# A nanobody against a Pcc1-like subunit, swap by swap

The surface covered by this nanobody spanned a helix, a neighbouring strand and nearby loops of the KEOPS complex Pcc1-like subunit from Ignisphaera aggregans.

Target: MNVVNTLSNKADLVLNLSGDECNMTEIIYNSIFAEVINPANVGKIITKITLDNCSIKIHVEADTISHLRAFLNSILYLINTSIGIIKIGKEFKQSQTQK

Starting nanobody: QVQLVESGGGSVQAGGSLRLSCAASGNTANVILLGWFRQAPGKEREGVAALIARTGDTYYADSVKGRFTVSLDNAKNTVYLQMNSLKPEDTALYYCAATELYDKHGLLSVGLYEYWGQGTQVTVSA

Modelled complex:
Amino acid sequence: MNVVNTLSNKADLVLNLSGDECNMTEIIYNSIFAEVINPANVGKIITKITLDNCSIKIHVEADTISHLRAFLNSILYLINTSIGIIKIGKEFKQSQTQK
Amino acid sequence: QVQLVESGGGSVQAGGSLRLSCAASGNTANVILLGWFRQAPGKEREGVAALIARTGDTYYADSVKGRFTVSLDNAKNTVYLQMNSLKPEDTALYYCAATELYDKHGLLSVGLYEYWGQGTQVTVSA
């Protein structure tokens, strides 16, 4: 029997990028990886991040609910920002070609 | 489903060097940490060194700092442990380990690691 470190406050996030946006998945993964493994707030946090085809899955366990909420808010903010930057880049390219 | 196979163990006199190898195969894409652990007779398994696969950052137990170096060859999916200035106290069965979990305070904790090799024996004589 393997003994696994576990904490009482847990969450799972799943980001699925369907269709034409599947190629954004690796870009988003790379943009958040450092924050997932080394978040700014101190506290005991155990994380797992996986990339599988067009899907990113993040598992987090935290020692307090406050640390869990801070982690989730930070990661969701980064994910939303990354998606927004990619979409702005696509729109800028389209406006330069006029069609 | 990560498979790990250690090699390079053997007998050496105190002050000598050995280099351990660990070939990783299977679904290694999401492995975050690679580590070396050891278990001496009658003792619990303890962490020796760890490496973050994506960044190359390394971490060591105090007992081996300055003497051991962990490294990764991404092209070969092989992690190495260079052991210099060996002491009789380093005699142990050495295990390679890997995990998809990250805990910055538990990088050398046995319980964090999900995949294990069979071990390779290192014996250091006085």
């Amino acid at each position: 029997m393997n003994v696994v470190n576990t904490l009482s406050n847990k969450a799972d996030l799943v980001l699925n990028l369907s269709g034409d946006e599947c190629n954004m998945t690796e870009i988003i993964y790379n943009s958040i990886f450092a924050e997932v493994i080394n978040p700014a707030n101190v506290g005991k946090i155990i994380t797992k991040i996986t990339l599988d085809n067009c899907s990113i899955k993040i598992h987090v366990e935290a020692d307090t609910i406050s640390h869990l909420r801070a982690f989730l808010n930070s990661i969701l903010y980064l994910i939303n920002t990354s998606i927004g930057i990619i979409k702005i880049g696509k729109e800028f390219k389209q406006s330069q070609t006029q069609k | 489903q990560v498979q790990l196979v250690e090699s390079g163990g053997g007998s050496v006199q105190a002050g000598g060097s050995l280099r351990l190898s660990c070939a990783a195969s299977g679904n290694t894409a999401n492995v975050i940490l690679l580590g070396w652990f050891r278990q001496a007779p009658g003792k619990e398994r303890e962490g020796v060194a760890a490496l973050i696969a994506r960044t190359g950052d390394t971490y060591y137990a105090d007992s081996v700092k300055g003497r051991f170096t962990v490294s990764l060859d991404n092209a070969k999916n092989t992690v190495y442990l260079q052991m210099n200035s060996l002491k009789p106290e380093d005699t142990a069965l050495y295990y390679c380990a890997a995990t998809e979990l990250y805990d910055k305070h538990g990088l050398l904790s046995v319980g964090l690691y999900e995949y294990w090799g069979q071990g390779t024996q290192v014996t250091v004589s006085a």

Residues are numbered sequentially along each chain. Structures were computed rather than measured, as was each swap's effect on binding.

On the target's helix, F33 met binder I32 (CDR1) and R54 (CDR2), and I37 met binder Y102 (CDR3). Along the target's strand, I46, T47 and K48 met CDR3 residues E100 to D103, while T50 and L51 met binder N30. Each candidate was built on, and compared with, the best design so far, called the working design.

## 1. R54→I

R54→I in the binder likely made a far poorer binder than the working design. Arginine had lain against target Y29 and F33 and hydrogen-bonded to target N30. Isoleucine is shorter, with no polar tip to make that bond, and the candidate could not be placed reliably on the target.

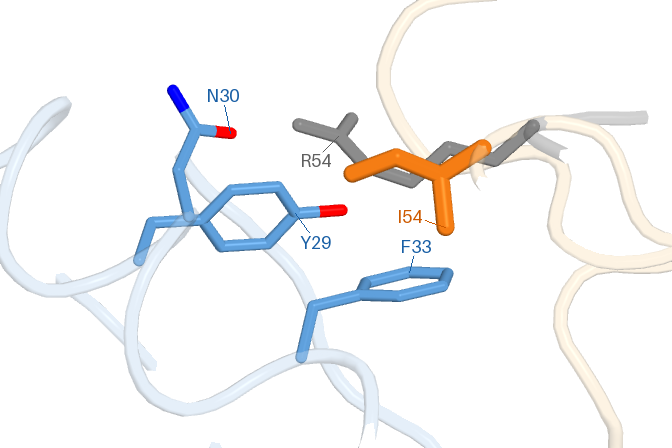
Binder R54→I beside target Y29, N30 and F33, with the old side chain gray, the new one orange and the target's residues blue. These views use one predicted model apiece and draw its polar contacts as dashes; the text counts only contacts that most of the models share.

## 2. R54→N

The R54→N variant was predicted to bind less strongly than the working design. Its position on the target was also uncertain. Asparagine can hydrogen-bond, but it is short and neutral, so polarity alone seemed insufficient.

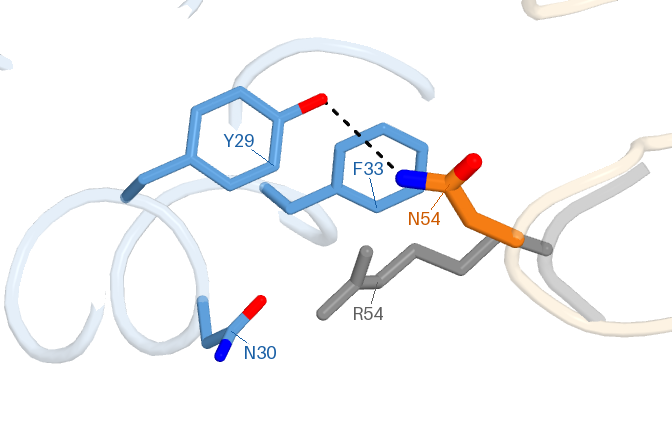
Binder R54→N with target Y29, N30 and F33.

## 3. R54→K

Our model suggested that R54→K left recognition of the target about the same. Lysine preserved the contacts with target Y29, F33 and N30. The site probably suited a long chain that could lie across aromatic rings and end in a positively charged hydrogen-bond donor. The working design kept R54.

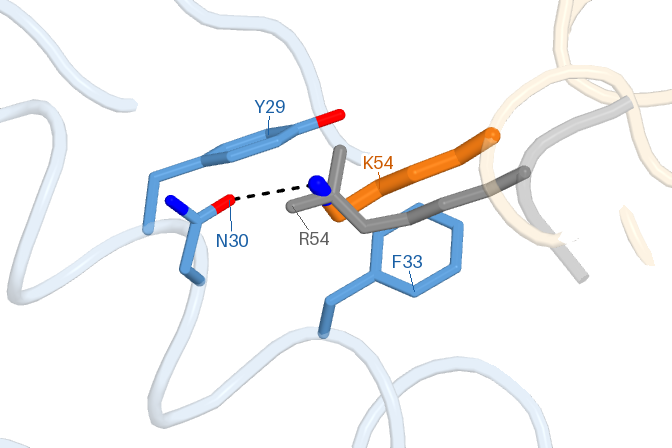
Binder R54→K with target Y29, N30 and F33.

## 4. A29→S and D57→M

With A29→S in CDR1 and D57→M in CDR2, predicted binding improved greatly. Neither position touched the target consistently, before or after. Elsewhere, binder Y102 gained a hydrogen bond to the backbone of target I37, and binder D103 a salt bridge with target K44. The effect may have been indirect, and neither swap could be credited alone. This candidate became the working design.

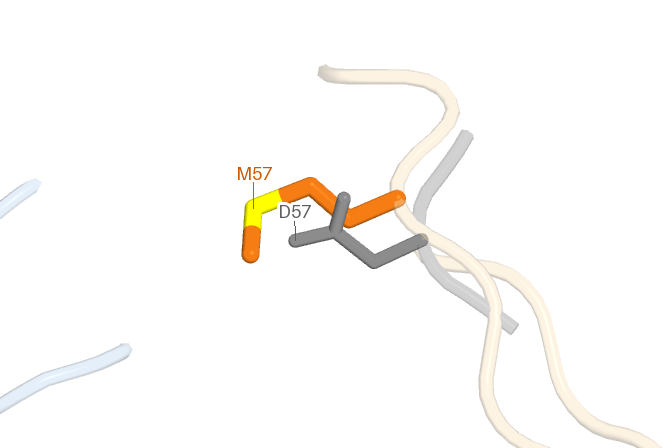
Binder D57→M, with no target residue near enough to be drawn.

## 5. T55→M and Y102→I

Against the target, the variant with T55→M and Y102→I performed far worse in the prediction. In CDR2, methionine kept threonine's contact with target F33 and also reached I37. Isoleucine at 102 retained the packing on target I37 and the backbone pairing with T47, but lost tyrosine's hydrogen bond to the I37 backbone. The two effects could not be separated.

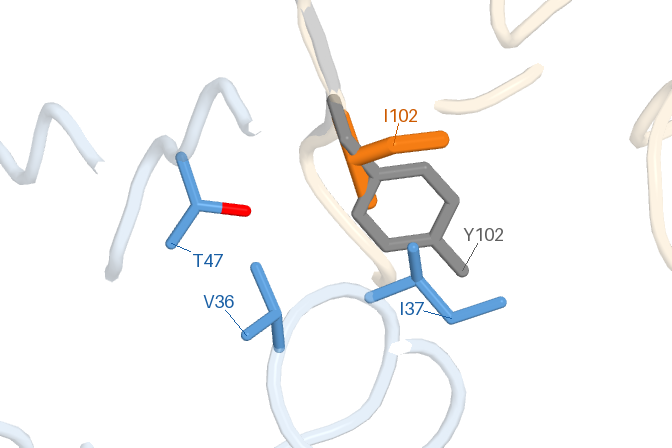
Binder Y102→I with target V36, I37 and T47.

## 6. R54→A and Y102→L

R54→A with Y102→L likely gave a far poorer binder, and no dependable arrangement of the complex emerged. Alanine removed the long chain that had reached target Y29, N30 and F33, while leucine lacked tyrosine's ring and hydroxyl. Either loss could have mattered.

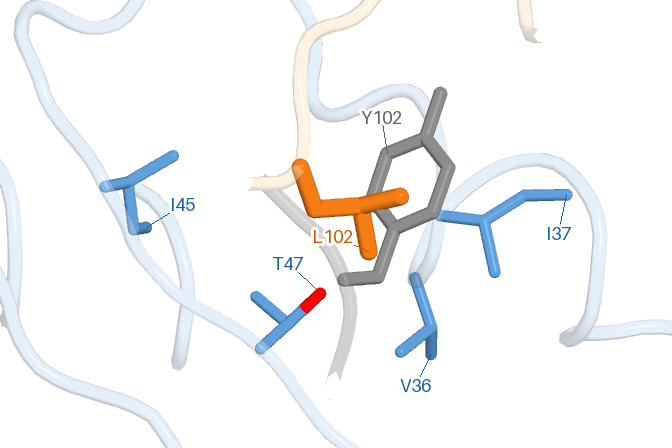
Binder Y102→L with target V36, I37, I45 and T47.

## 7. Y102→T

It seemed from the model that the Y102→T variant bound far less strongly. Threonine still touched target I37 and paired with the T47 backbone, but the hydrogen bond to I37 disappeared. New contacts from binder I52 to target I37, and from binder K104 to target N38 and P39, did not compensate. This lone swap suggested that tyrosine's size and reach mattered, since a hydroxyl on a short side chain was no substitute.

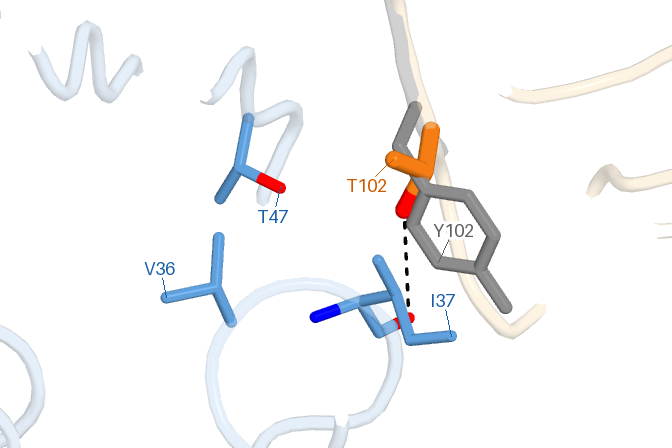
Binder Y102→T with target V36, I37 and T47.

## 8. L101→N

Our model suggested that L101→N severely hindered recognition. Leucine had rested against target V4 and K48, whose long hydrocarbon stem can offer a greasy surface. Asparagine, similar in size but polar, probably suited that patch poorly, and the binder found no convincing placement.

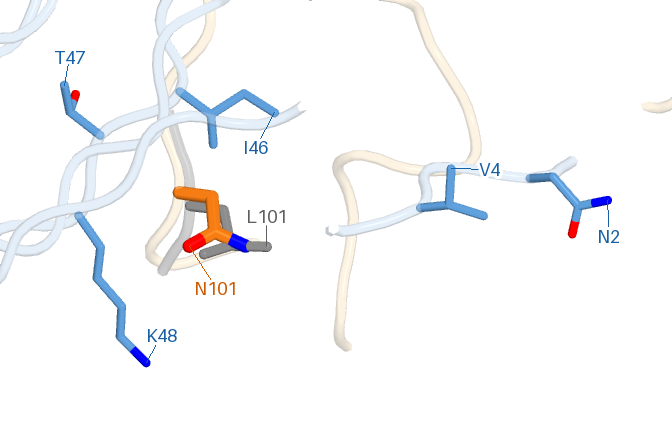
Binder L101→N with target N2, V4, I46, T47 and K48.

## 9. L101→V

After L101→V, predicted binding worsened sharply. Valine kept the contact with target K48 but lost V4, although binder I52 gained target I37. Being hydrophobic was apparently not enough: valine is shorter than leucine and branches closer to the backbone.

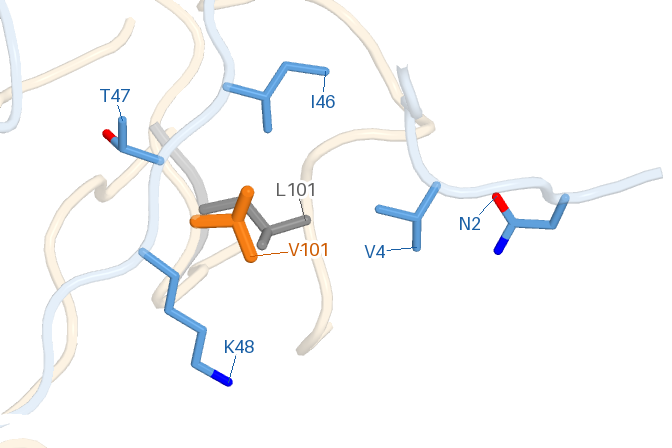
Binder L101→V with target N2, V4, I46, T47 and K48.

## 10. I52→V and L101→M

The variant with I52→V and L101→M was predicted to perform worse than the working design. Trimming a carbon from position 52 in CDR2 removed its contact with target F33. Methionine at 101 touched target K48 but not V4. Both swaps preserved hydrophobicity yet lost packing, which pointed to shape without showing which mattered more.

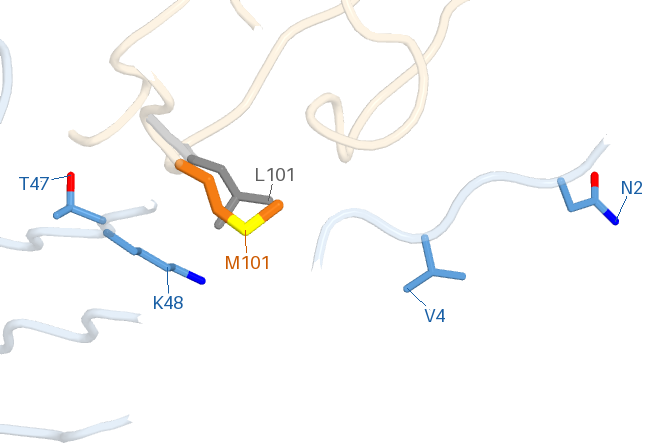
Binder L101→M with target N2, V4, T47 and K48.

## 11. N30→D and Y102→G

N30→D together with Y102→G likely produced a far poorer binder, whose placement was unresolved. Binder N30 had touched target T50 and hydrogen-bonded to the L51 backbone; aspartate lacks its amide donor. Glycine removed the whole side chain that had met target I37, which could have been enough by itself, judging from Y102→T.

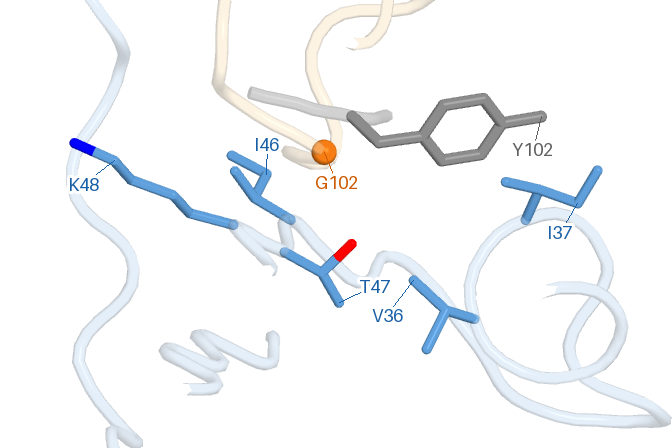
Binder Y102→G, overlaid on the earlier design's pose, with target V36, I37, I46, T47 and K48.

## 12. L101→E and L112→M

The variant with L101→E and L112→M appeared, computationally, to bind far less strongly. Glutamate might have paired with target K48, but it replaced a hydrophobic contact with a charge, and no trustworthy complex resulted. Binder L112, also in CDR3, had only grazed target V4, and its share of the effect was unknown.

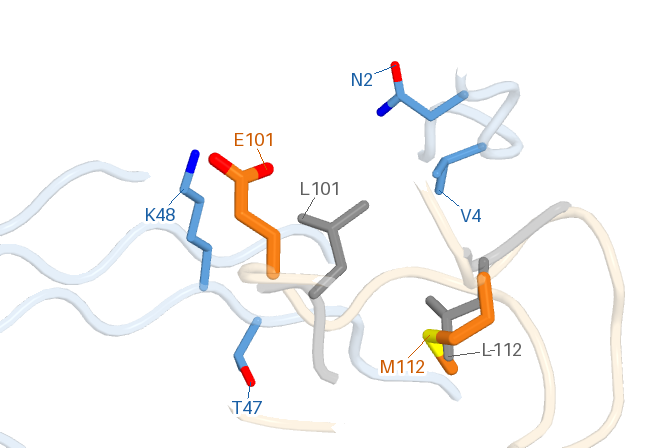
Binder L101→E and L112→M, overlaid on the earlier design's pose, with target N2, V4, T47 and K48.

## 13. H105→Q

Our model suggested that H105→Q enhanced recognition. Histidine at this CDR3 position had made no lasting contact. Glutamine hydrogen-bonded to the backbone of target G43 and lay against K44, while binder I52 gained target I37. A flexible amide plausibly reached the target's loop more easily than a rigid ring. This candidate became the working design.

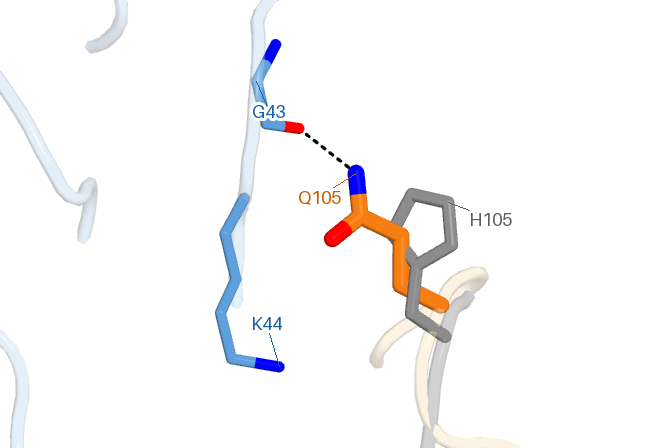
Binder H105→Q with target G43 and K44.

## 14. N30→D and I32→S

With N30→D and I32→S in CDR1, predicted binding worsened. Aspartate still touched target T50, but small, polar serine lost isoleucine's contact with F33. The binder shifted, gaining contacts with target N38, P39 and K44. Meanwhile binder I52 left target F33, L101 left target K48, and R54 lost a salt bridge it had been making with target E26. Weaker packing around F33 was a plausible cause, though neither swap was tested alone.

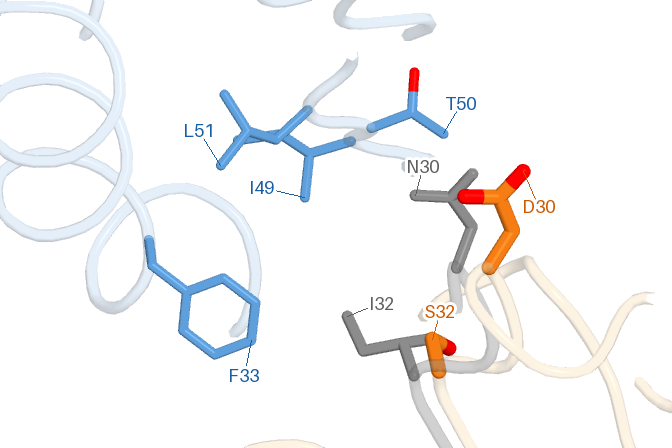
Binder N30→D and I32→S with target F33, I49, T50 and L51.

## 15. I52→N and L101→N

The variant with I52→N and L101→N fared far worse in the model and could not be positioned with confidence. Polar amides replaced the hydrophobic side chains that had met target F33 and I37 (from 52) and K48 (from 101). L101→N had been damaging alone, so this said little about position 52.

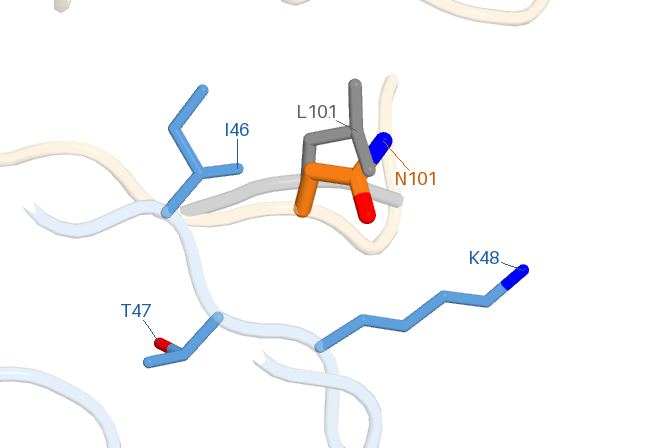
Binder L101→N with target I46, T47 and K48.

## 16. Y102→H and K104→R

Y102→H with K104→R likely made a far poorer binder. Histidine kept the bonds to target I37 and T47 but lost a contact tyrosine had made with V36. Arginine kept lysine's hydrogen bond to target N38 and added one to the P39 backbone. Elsewhere, three binder–target contacts vanished: I32–F33, R54–E26 and Q105–G43. Preserving the I37 hydrogen bond evidently did not suffice, though either swap could have been responsible.

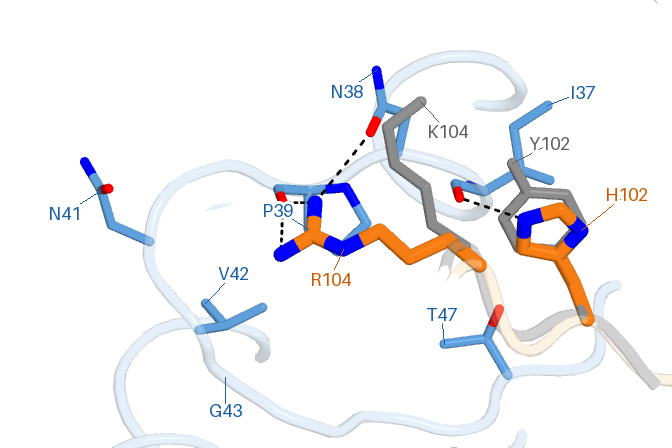
Binder Y102→H and K104→R with target I37, N38, P39, N41, V42, G43 and T47.

## What this target wants

The best design was candidate 13, carrying A29→S, D57→M and H105→Q. It was predicted to bind far better than the start, with moderate confidence in its modelled interface.

Final nanobody: QVQLVESGGGSVQAGGSLRLSCAASGNTSNVILLGWFRQAPGKEREGVAALIARTGMTYYADSVKGRFTVSLDNAKNTVYLQMNSLKPEDTALYYCAATELYDKQGLLSVGLYEYWGQGTQVTVSA

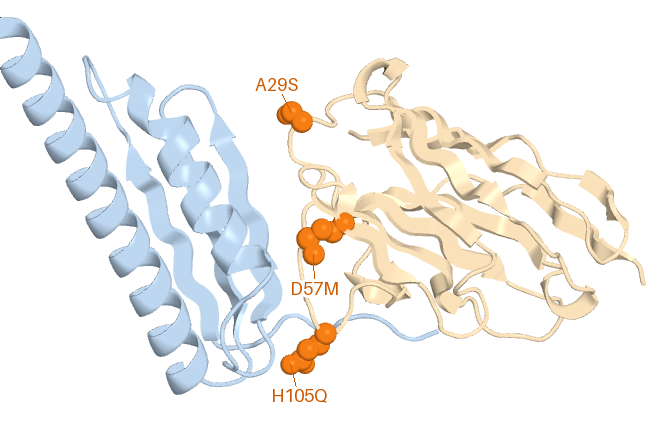
The final complex, with the target pale blue, the binder pale orange and the side chains changed from the start as orange spheres.

On the helix, the predictions favored a long, positive side chain at binder 54, arginine or lysine, lying across target Y29 and F33 and bonding to target N30. They also supported isoleucines at binder 32 and 52 against F33, though only through paired swaps.

Along the strand and loop, they favored binder L101 against target K48, Y102 bridging target I37 and T47, and Q105 reaching target G43 and K44. Binder E100 and D103 formed salt bridges with target K48 and K44 but were never varied. S29 and M57 were favored as a pair, without direct contacts.

The predictions argued against short or uncharged residues at 54, smaller side chains at 102, and polar or shorter ones at 101. Extra contacts elsewhere did not make up for weakening the fit at 101 or 102.